A glutamine sits midway along a helix of the target, an N-acetyltransferase from Corynebacterium. That helix and the strand that begins the chain form most of the site for a 63-residue minibinder.

Target sequence: MTMLIRLALASDAPALARIRNWAAEESTALFDNTPVTVANRTRWLAEEPVVFVADVDGEVIGYASYGPFRVLTGYRHTVENSVYVLPGNQGAGIGTGLLQTLIAHAEANPDVHRMVVWIESTNEASLALHRRHGFEEKGRLTEVGYKCGRWLDVTILERAC

Starting binder: MLYEIKLYDADGKLIKEEEAENIEETIDRFIKEYFEELKKEGKLKDVQPSFLIEKIPKKGEKQ

Modelled complex:
């Protein structure tokens, strides 16, 4: 097994669309059922977001990103993050590598003070991953999402950068 | 499991490498050390780390 963790390139747009659409259509990891096109991800990458990908044996199978937590200017030093890894890729440290690299980038960024994450509350793997990397639970929102035929809670975690 | 873990900068220059069993600990340590060095040099603005992680046989393993 060979794993490469690196910043996303414009050429990664097809893989980023594929992974996000899996999260949107086949999981509760993203509370959005609407797929995106490759062109959509190409435009996103042109905005120069902070995105790291995991390439395993020549295939991009996961990514982590952070961006603005909220649009109002008082929030400009707080980012929120997302981590997605396609199923069948557990246990190789992919999520850990992605999240650690993303956090290190944020810690080095003088514009970033806090990082927040919103995790569907039954996603124990993601909760454990974030807790191991210095995130602390700050709240739980009850039944704020609806997906896969059920109401979903969101757990909110936060860490300093 | 034993891994070869390499950290590269934006230009593809090898910065750190180590054989280790713990990917998580090694990545964390490499990043902290590298970013502290970049901070001292005032170069954090263009940070683009890459990691290459390869599973390798332990001494005495057949694989």

All structures and binding changes here are computed, and none is measured in the lab. Each mutant is made from, and compared with, the current lead, which at first is the starting binder.

## Positions 31 and 35

On the binder's helix, Ile31 rests on the target's Ala104, and Phe35 on Ala104 and Ala108. May I ask whether Ile31Leu with Phe35Met is bad news for binding?

No, it is very good news: predicted binding improves greatly, and this mutant becomes the current lead. Leu31 adds the target's Gln100, and Met35 adds Glu107. Both are more flexible and may fit better over the small alanines, though their contributions cannot be separated.

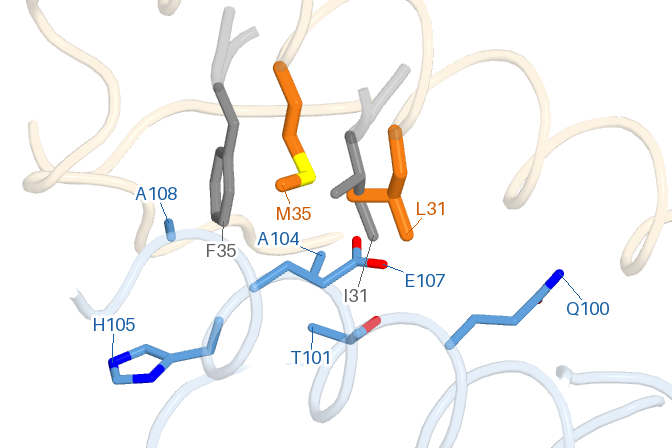
Ile31Leu and Phe35Met, old side chains gray and new ones orange, with the target's Gln100, Ala104, Glu107 and Ala108 in blue. Dashes in these pictures mark polar contacts in a single prediction; the text follows the consensus of the predictions, so the two can differ.

## Positions 27 and 51

The binder's Ile27 lies against the target's Gln100, while Phe51 pairs its backbone with Ile5. Would Ile27Val with Phe51Val compromise the hold?

Unlikely; the predicted hold is about the same, and the lead stays. The valines keep those contacts, and backbone pairing needs no aromatic ring. The binder's Leu52 gains the target's Leu4 as Glu54 leaves Thr2.

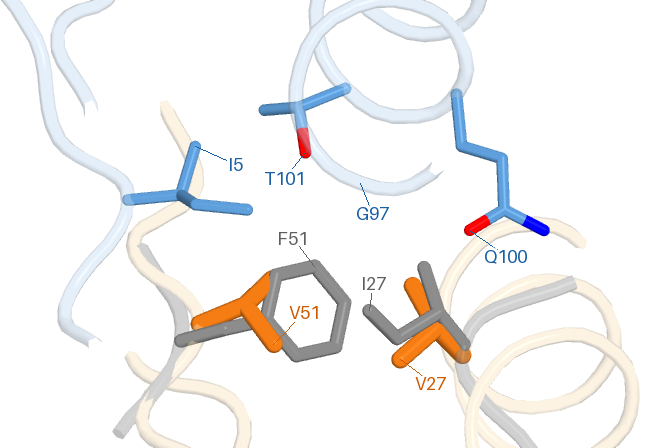
Ile27Val and Phe51Val near the target's Ile5 and Gln100.

## Positions 28 and 47

The binder's Asp28 grazes the target's Gln100, and Val47, in a loop, sits on Ala108. Is the Asp28Lys, Val47Gln mutant predicted to bind better?

No, far worse, so it is dropped. Lys28 still only grazes Gln100, while Gln47 leaves Ala108 and just brushes His105. The binder's Met35 also loses Glu107. Lost nonpolar cover on Ala108 is a plausible cause, though the charge reversal may contribute.

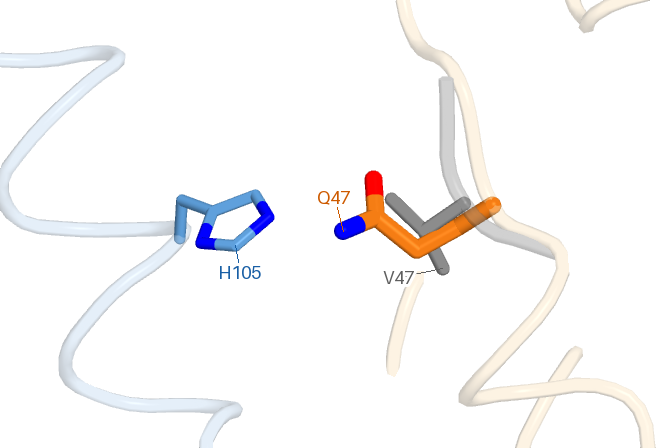
Val47Gln near the target's His105, with the old binder laid onto the new pose.

## Position 4

Glu4, on the binder's first strand, has no lasting contact with the target. Does Glu4Arg make a better binder?

No, the prediction is about the same, and the lead stays. Arg4 is equally uninvolved, which probably explains why reversing the charge matters little, although the binder's Pro49 eases off the target's Phe52.

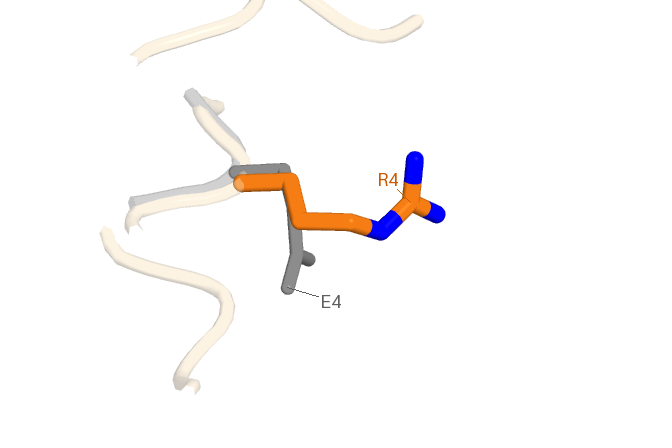
Glu4Arg, with no target residue close enough to draw.

## Positions 27 and 55

The binder's Ile27 leans on the target's Gln100, and Lys55 pairs its backbone with Met1. What happens if we go with Ile27Leu and Lys55Glu?

Predicted binding improves, and this becomes the current lead. Leu27 only skims the target's Gly97 and Gln100. Glu55 keeps the pairing, rests against Met1 and adds a hydrogen bond to its backbone. An acid may suit the positively charged start of the modelled chain, but neither mutation is tested alone.

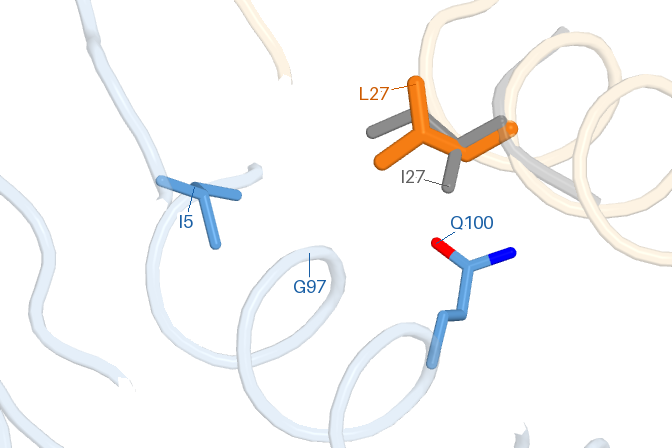
Ile27Leu beside the target's Ile5, Gly97 and Gln100.

## Positions 3 and 51

The binder's Tyr3 brushes the target's Met1, and Phe51 pairs with Ile5. Is Tyr3Phe with Phe51His bad news for binding?

Yes, predicted binding falls sharply, and the mutant is set aside. His51 keeps the pairing, presses on the target's Ile5 and Thr101, and hydrogen-bonds to Thr101. Phe3 has no steady contact, and Glu55 no longer nestles against Met1. Burying a polar ring may cost more than its bond repays, or the tyrosine hydroxyl may be missed.

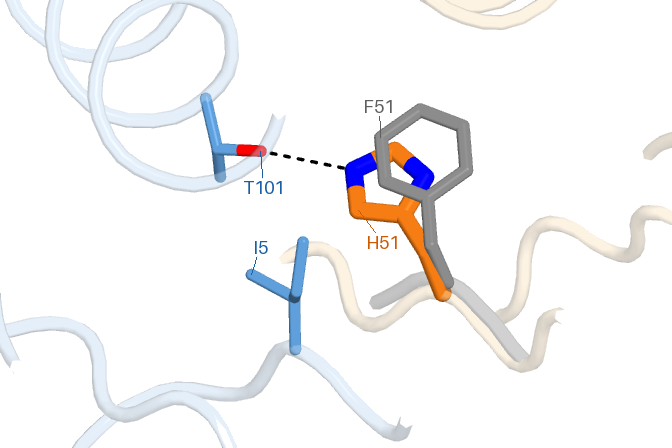
Phe51His with the target's Ile5 and Thr101.

## Positions 44 and 53

The binder's Leu44 touches the target's Ala108, while Ile53 lies on Met3 and pairs with its backbone. Would Leu44Ile with Ile53Val loosen the hold?

Yes, the predicted hold is much weaker, so the lead stays. Both new residues keep their contacts, but the binder's Met35 loses Ala104. The different branching at 44 may unsettle that neighbor, though the visible changes explain little of so large a drop.

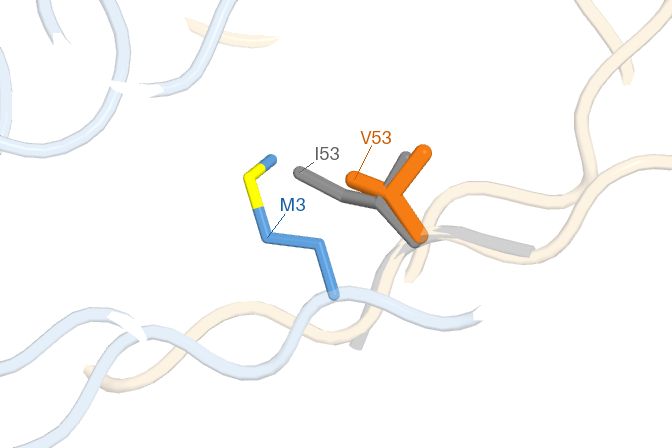
Ile53Val against the target's Met3.

## Positions 31 and 44

The binder's Leu31 covers the target's Gln100 and Ala104, and Leu44 meets Ala108. Is the Leu31Thr, Leu44Phe mutant predicted to bind better?

No, it is predicted worse and is not kept. Phe44 reaches both Glu107 and Ala108, and Thr31 hydrogen-bonds to Gln100 but gives up Ala104. The binder's Glu24 shifts from the target's His133 and Gln100 toward Gly93 and Thr96, while Asp28 bonds to His133. The new polar contacts may not repay the uncovering of Ala104.

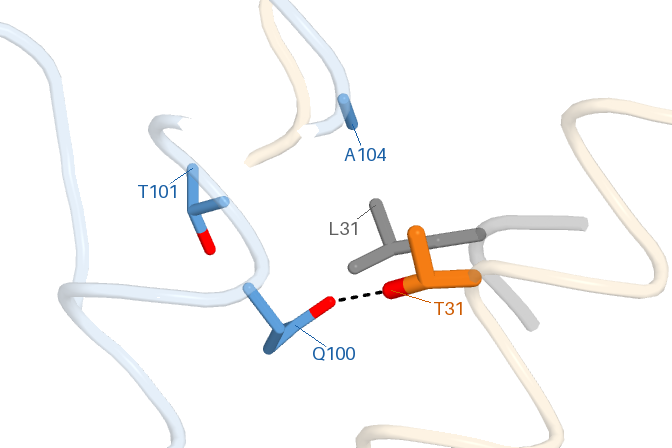
Leu31Thr near the target's Gln100, Thr101 and Ala104.

## Positions 51 and 54

On the binder's pairing strand, Phe51 bonds to the backbone of the target's Ile5, and Glu54 lies against Thr2. Does Phe51Asp with Glu54Asp make a better binder?

No, a far worse one by prediction, and it is discarded. No reliable pose emerges, so contacts cannot be read. Aspartate generally suits strands poorly, and at 51 it would put a charge near the nonpolar Ile5.

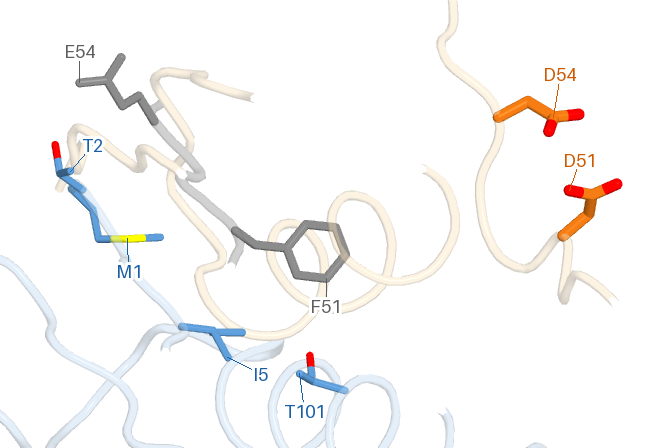
Phe51Asp and Glu54Asp laid onto the earlier design's pose, near the target's Met1, Thr2, Ile5 and Thr101.

## Position 44

The binder's Leu44 reaches from its loop to the target's Ala108. What happens with Leu44Val alone?

Predicted binding gets much weaker, and leucine stays. Val44 makes no lasting target contact, and Met35 slips off Ala104, as it does in the Ile44 mutant. This single mutation shows that the position matters, probably because leucine both reaches the target and supports Met35.

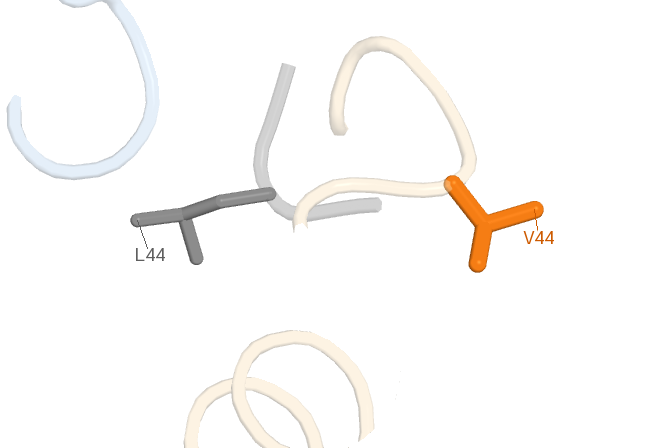
Leu44Val, with the old binder laid onto the new pose and no target residue close enough to draw.

## Position 54

The binder's Glu54 rests on the target's Thr2. May I ask whether Glu54Gln is bad news?

No, neither good nor bad in the prediction, and the lead is unchanged. Gln54 only lightly touches Met1 and Thr2, so neither the charge nor close contact seems essential here.

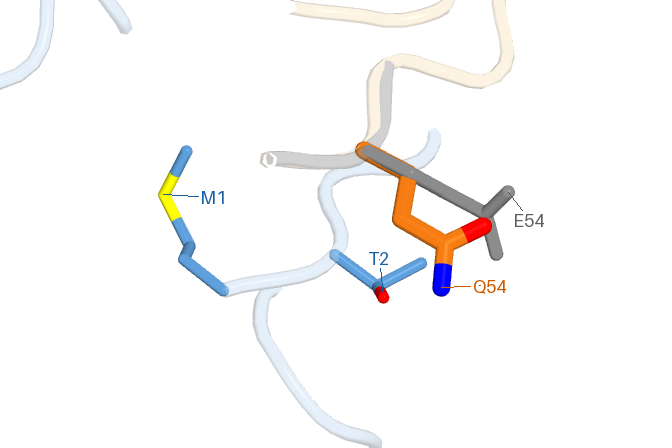
Glu54Gln beside the target's Met1 and Thr2.

## Positions 24 and 52

The binder's Glu24 forms a salt bridge with the target's Arg132, hydrogen-bonds to His133, has a backbone hydrogen bond with Gln100 and touches Thr96. Its Leu52 lies on the target's Leu4. Would Glu24Gln with Leu52Gln compromise the hold?

Yes, severely in the prediction, so the lead stays. Gln24 has only a hydrogen bond to Arg132, and Gln52 merely skims Met1 and Thr2. The binder's Ile53 loses its pairing with Met3, Met35 leaves Glu107, and Val47 leaves Ala108. Losing the charge, the nonpolar strand residue or both may unseat the binder.

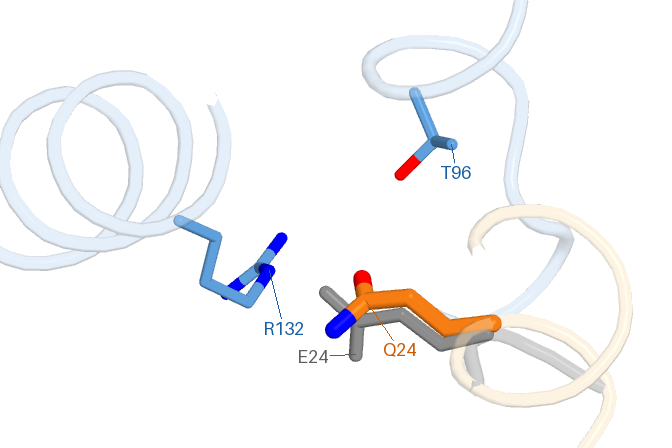
Glu24Gln near the target's Thr96 and Arg132, with the old binder laid onto the new pose.

## Positions 44 and 49

The binder's Leu44 sits on the target's Ala108, and Pro49 grazes Ile5, Phe52 and Thr101. Is the Leu44Lys, Pro49Ser mutant predicted to bind better?

No, far worse, and it is dropped. Lys44 finds no steady partner, Ser49 stays at the fringe of the target, and Met35 again loses Ala104. This resembles the Val44 mutant, although removing proline may also slacken the loop.

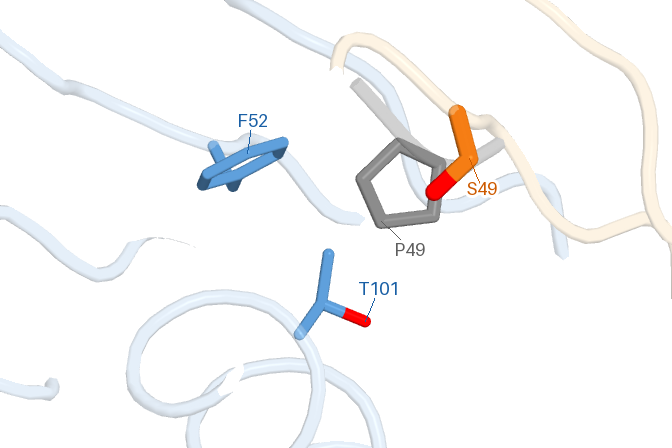
Pro49Ser near the target's Phe52 and Thr101.

## Position 47

The binder's Val47 touches the target's Ala108. Does Val47Phe make a better binder?

Yes, predicted binding improves, and this becomes the current lead. Phe47 spreads across the target's Ala104, His105 and Ala108. The small alanines seem to leave room for a broad nonpolar ring, which also fits the poor showing of the Gln47 mutant.

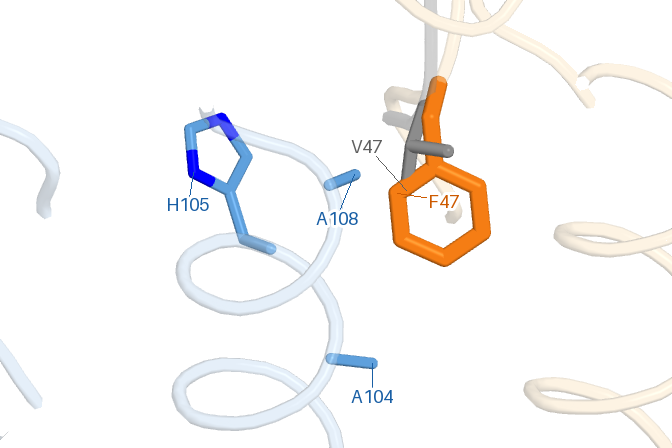
Val47Phe against the target's Ala104, His105 and Ala108.

## Positions 24 and 52 again

The binder's Glu24 engages the target's Thr96, Gln100, Arg132 and His133, while Leu52 now only skims Thr2, Met3 and Leu4. What happens with Glu24Tyr and Leu52Gly?

Predicted binding gets much weaker, and the lead stays. Tyr24 lies on Thr96 and Gln100 and keeps the backbone bond, but loses Arg132 and His133. Gly52 remains marginal, and the binder's Glu54 leaves Thr2. The missing salt bridge is a likely cost, and glycine may also destabilize the strand.

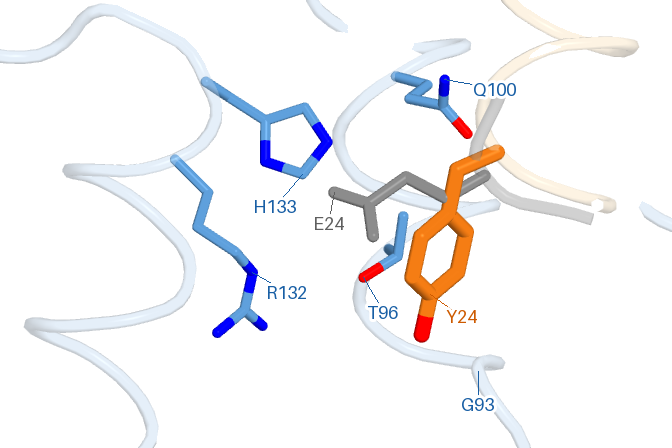
Glu24Tyr among the target's Thr96, Gln100, Arg132 and His133.

## Positions 24 and 31

The binder's Glu24 reaches the target's Arg132 and His133, and Leu31 covers Gln100 and Ala104. Is Glu24Asp with Leu31Ile bad news for binding?

Yes, predicted binding is weaker, and the mutant is not kept. Ile31 touches the same residues, and the binder's Pro49 and Phe51 gain contacts. Asp24 holds on to Thr96 and Gln100 but loses Arg132 and His133, suggesting that the acid needs glutamate's length. The return to isoleucine may also contribute.

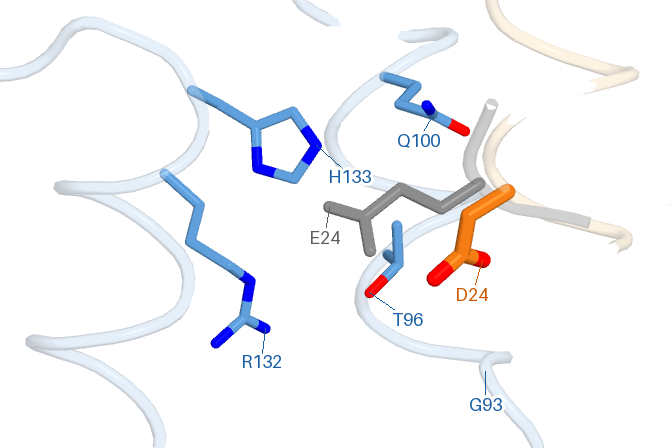
Glu24Asp with the target's Thr96, Gln100, Arg132 and His133.

## What the target wants

The best design is the Val47Phe mutant, which also carries Ile27Leu, Ile31Leu, Phe35Met and Lys55Glu. It is predicted to bind far better than the start, with a confidently modelled interface.

Final binder: MLYEIKLYDADGKLIKEEEAENIEETLDRFLKEYMEELKKEGKLKDFQPSFLIEEIPKKGEKQ

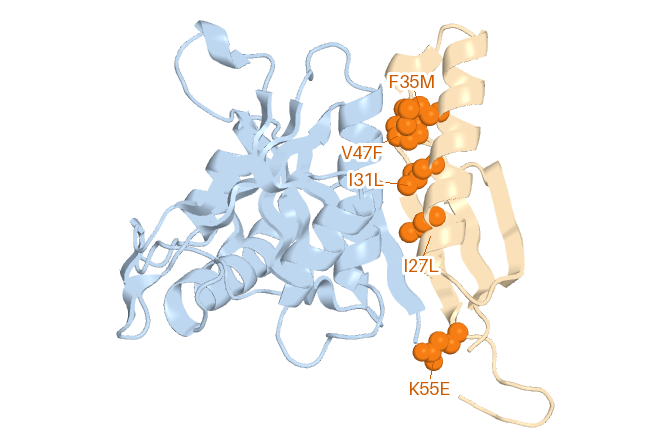
The final complex, target pale blue and binder pale orange, with side chains that differ from the start as orange spheres.

The predictions favor nonpolar cover on the target's helix around Ala104 and Ala108, supplied by the binder's Leu31, Met35, Leu44 and Phe47. The evidence is clearest at 44 and 47, each mutated alone. They also favor glutamate at binder position 24, long enough to reach the target's Arg132 and His133.

Along the target's first strand, they favor backbone pairing from the binder's Phe51, Ile53 and Glu55 to Ile5, Met3 and Met1, with a nonpolar residue at 51. Binder positions 4 and 54 tolerate the polar swaps tried alone. The predictions argue against shortening Leu44 and, less directly, against polar residues at 31, 44, 47 or 51, a shorter or uncharged residue at 24, and glycine or glutamine at 52.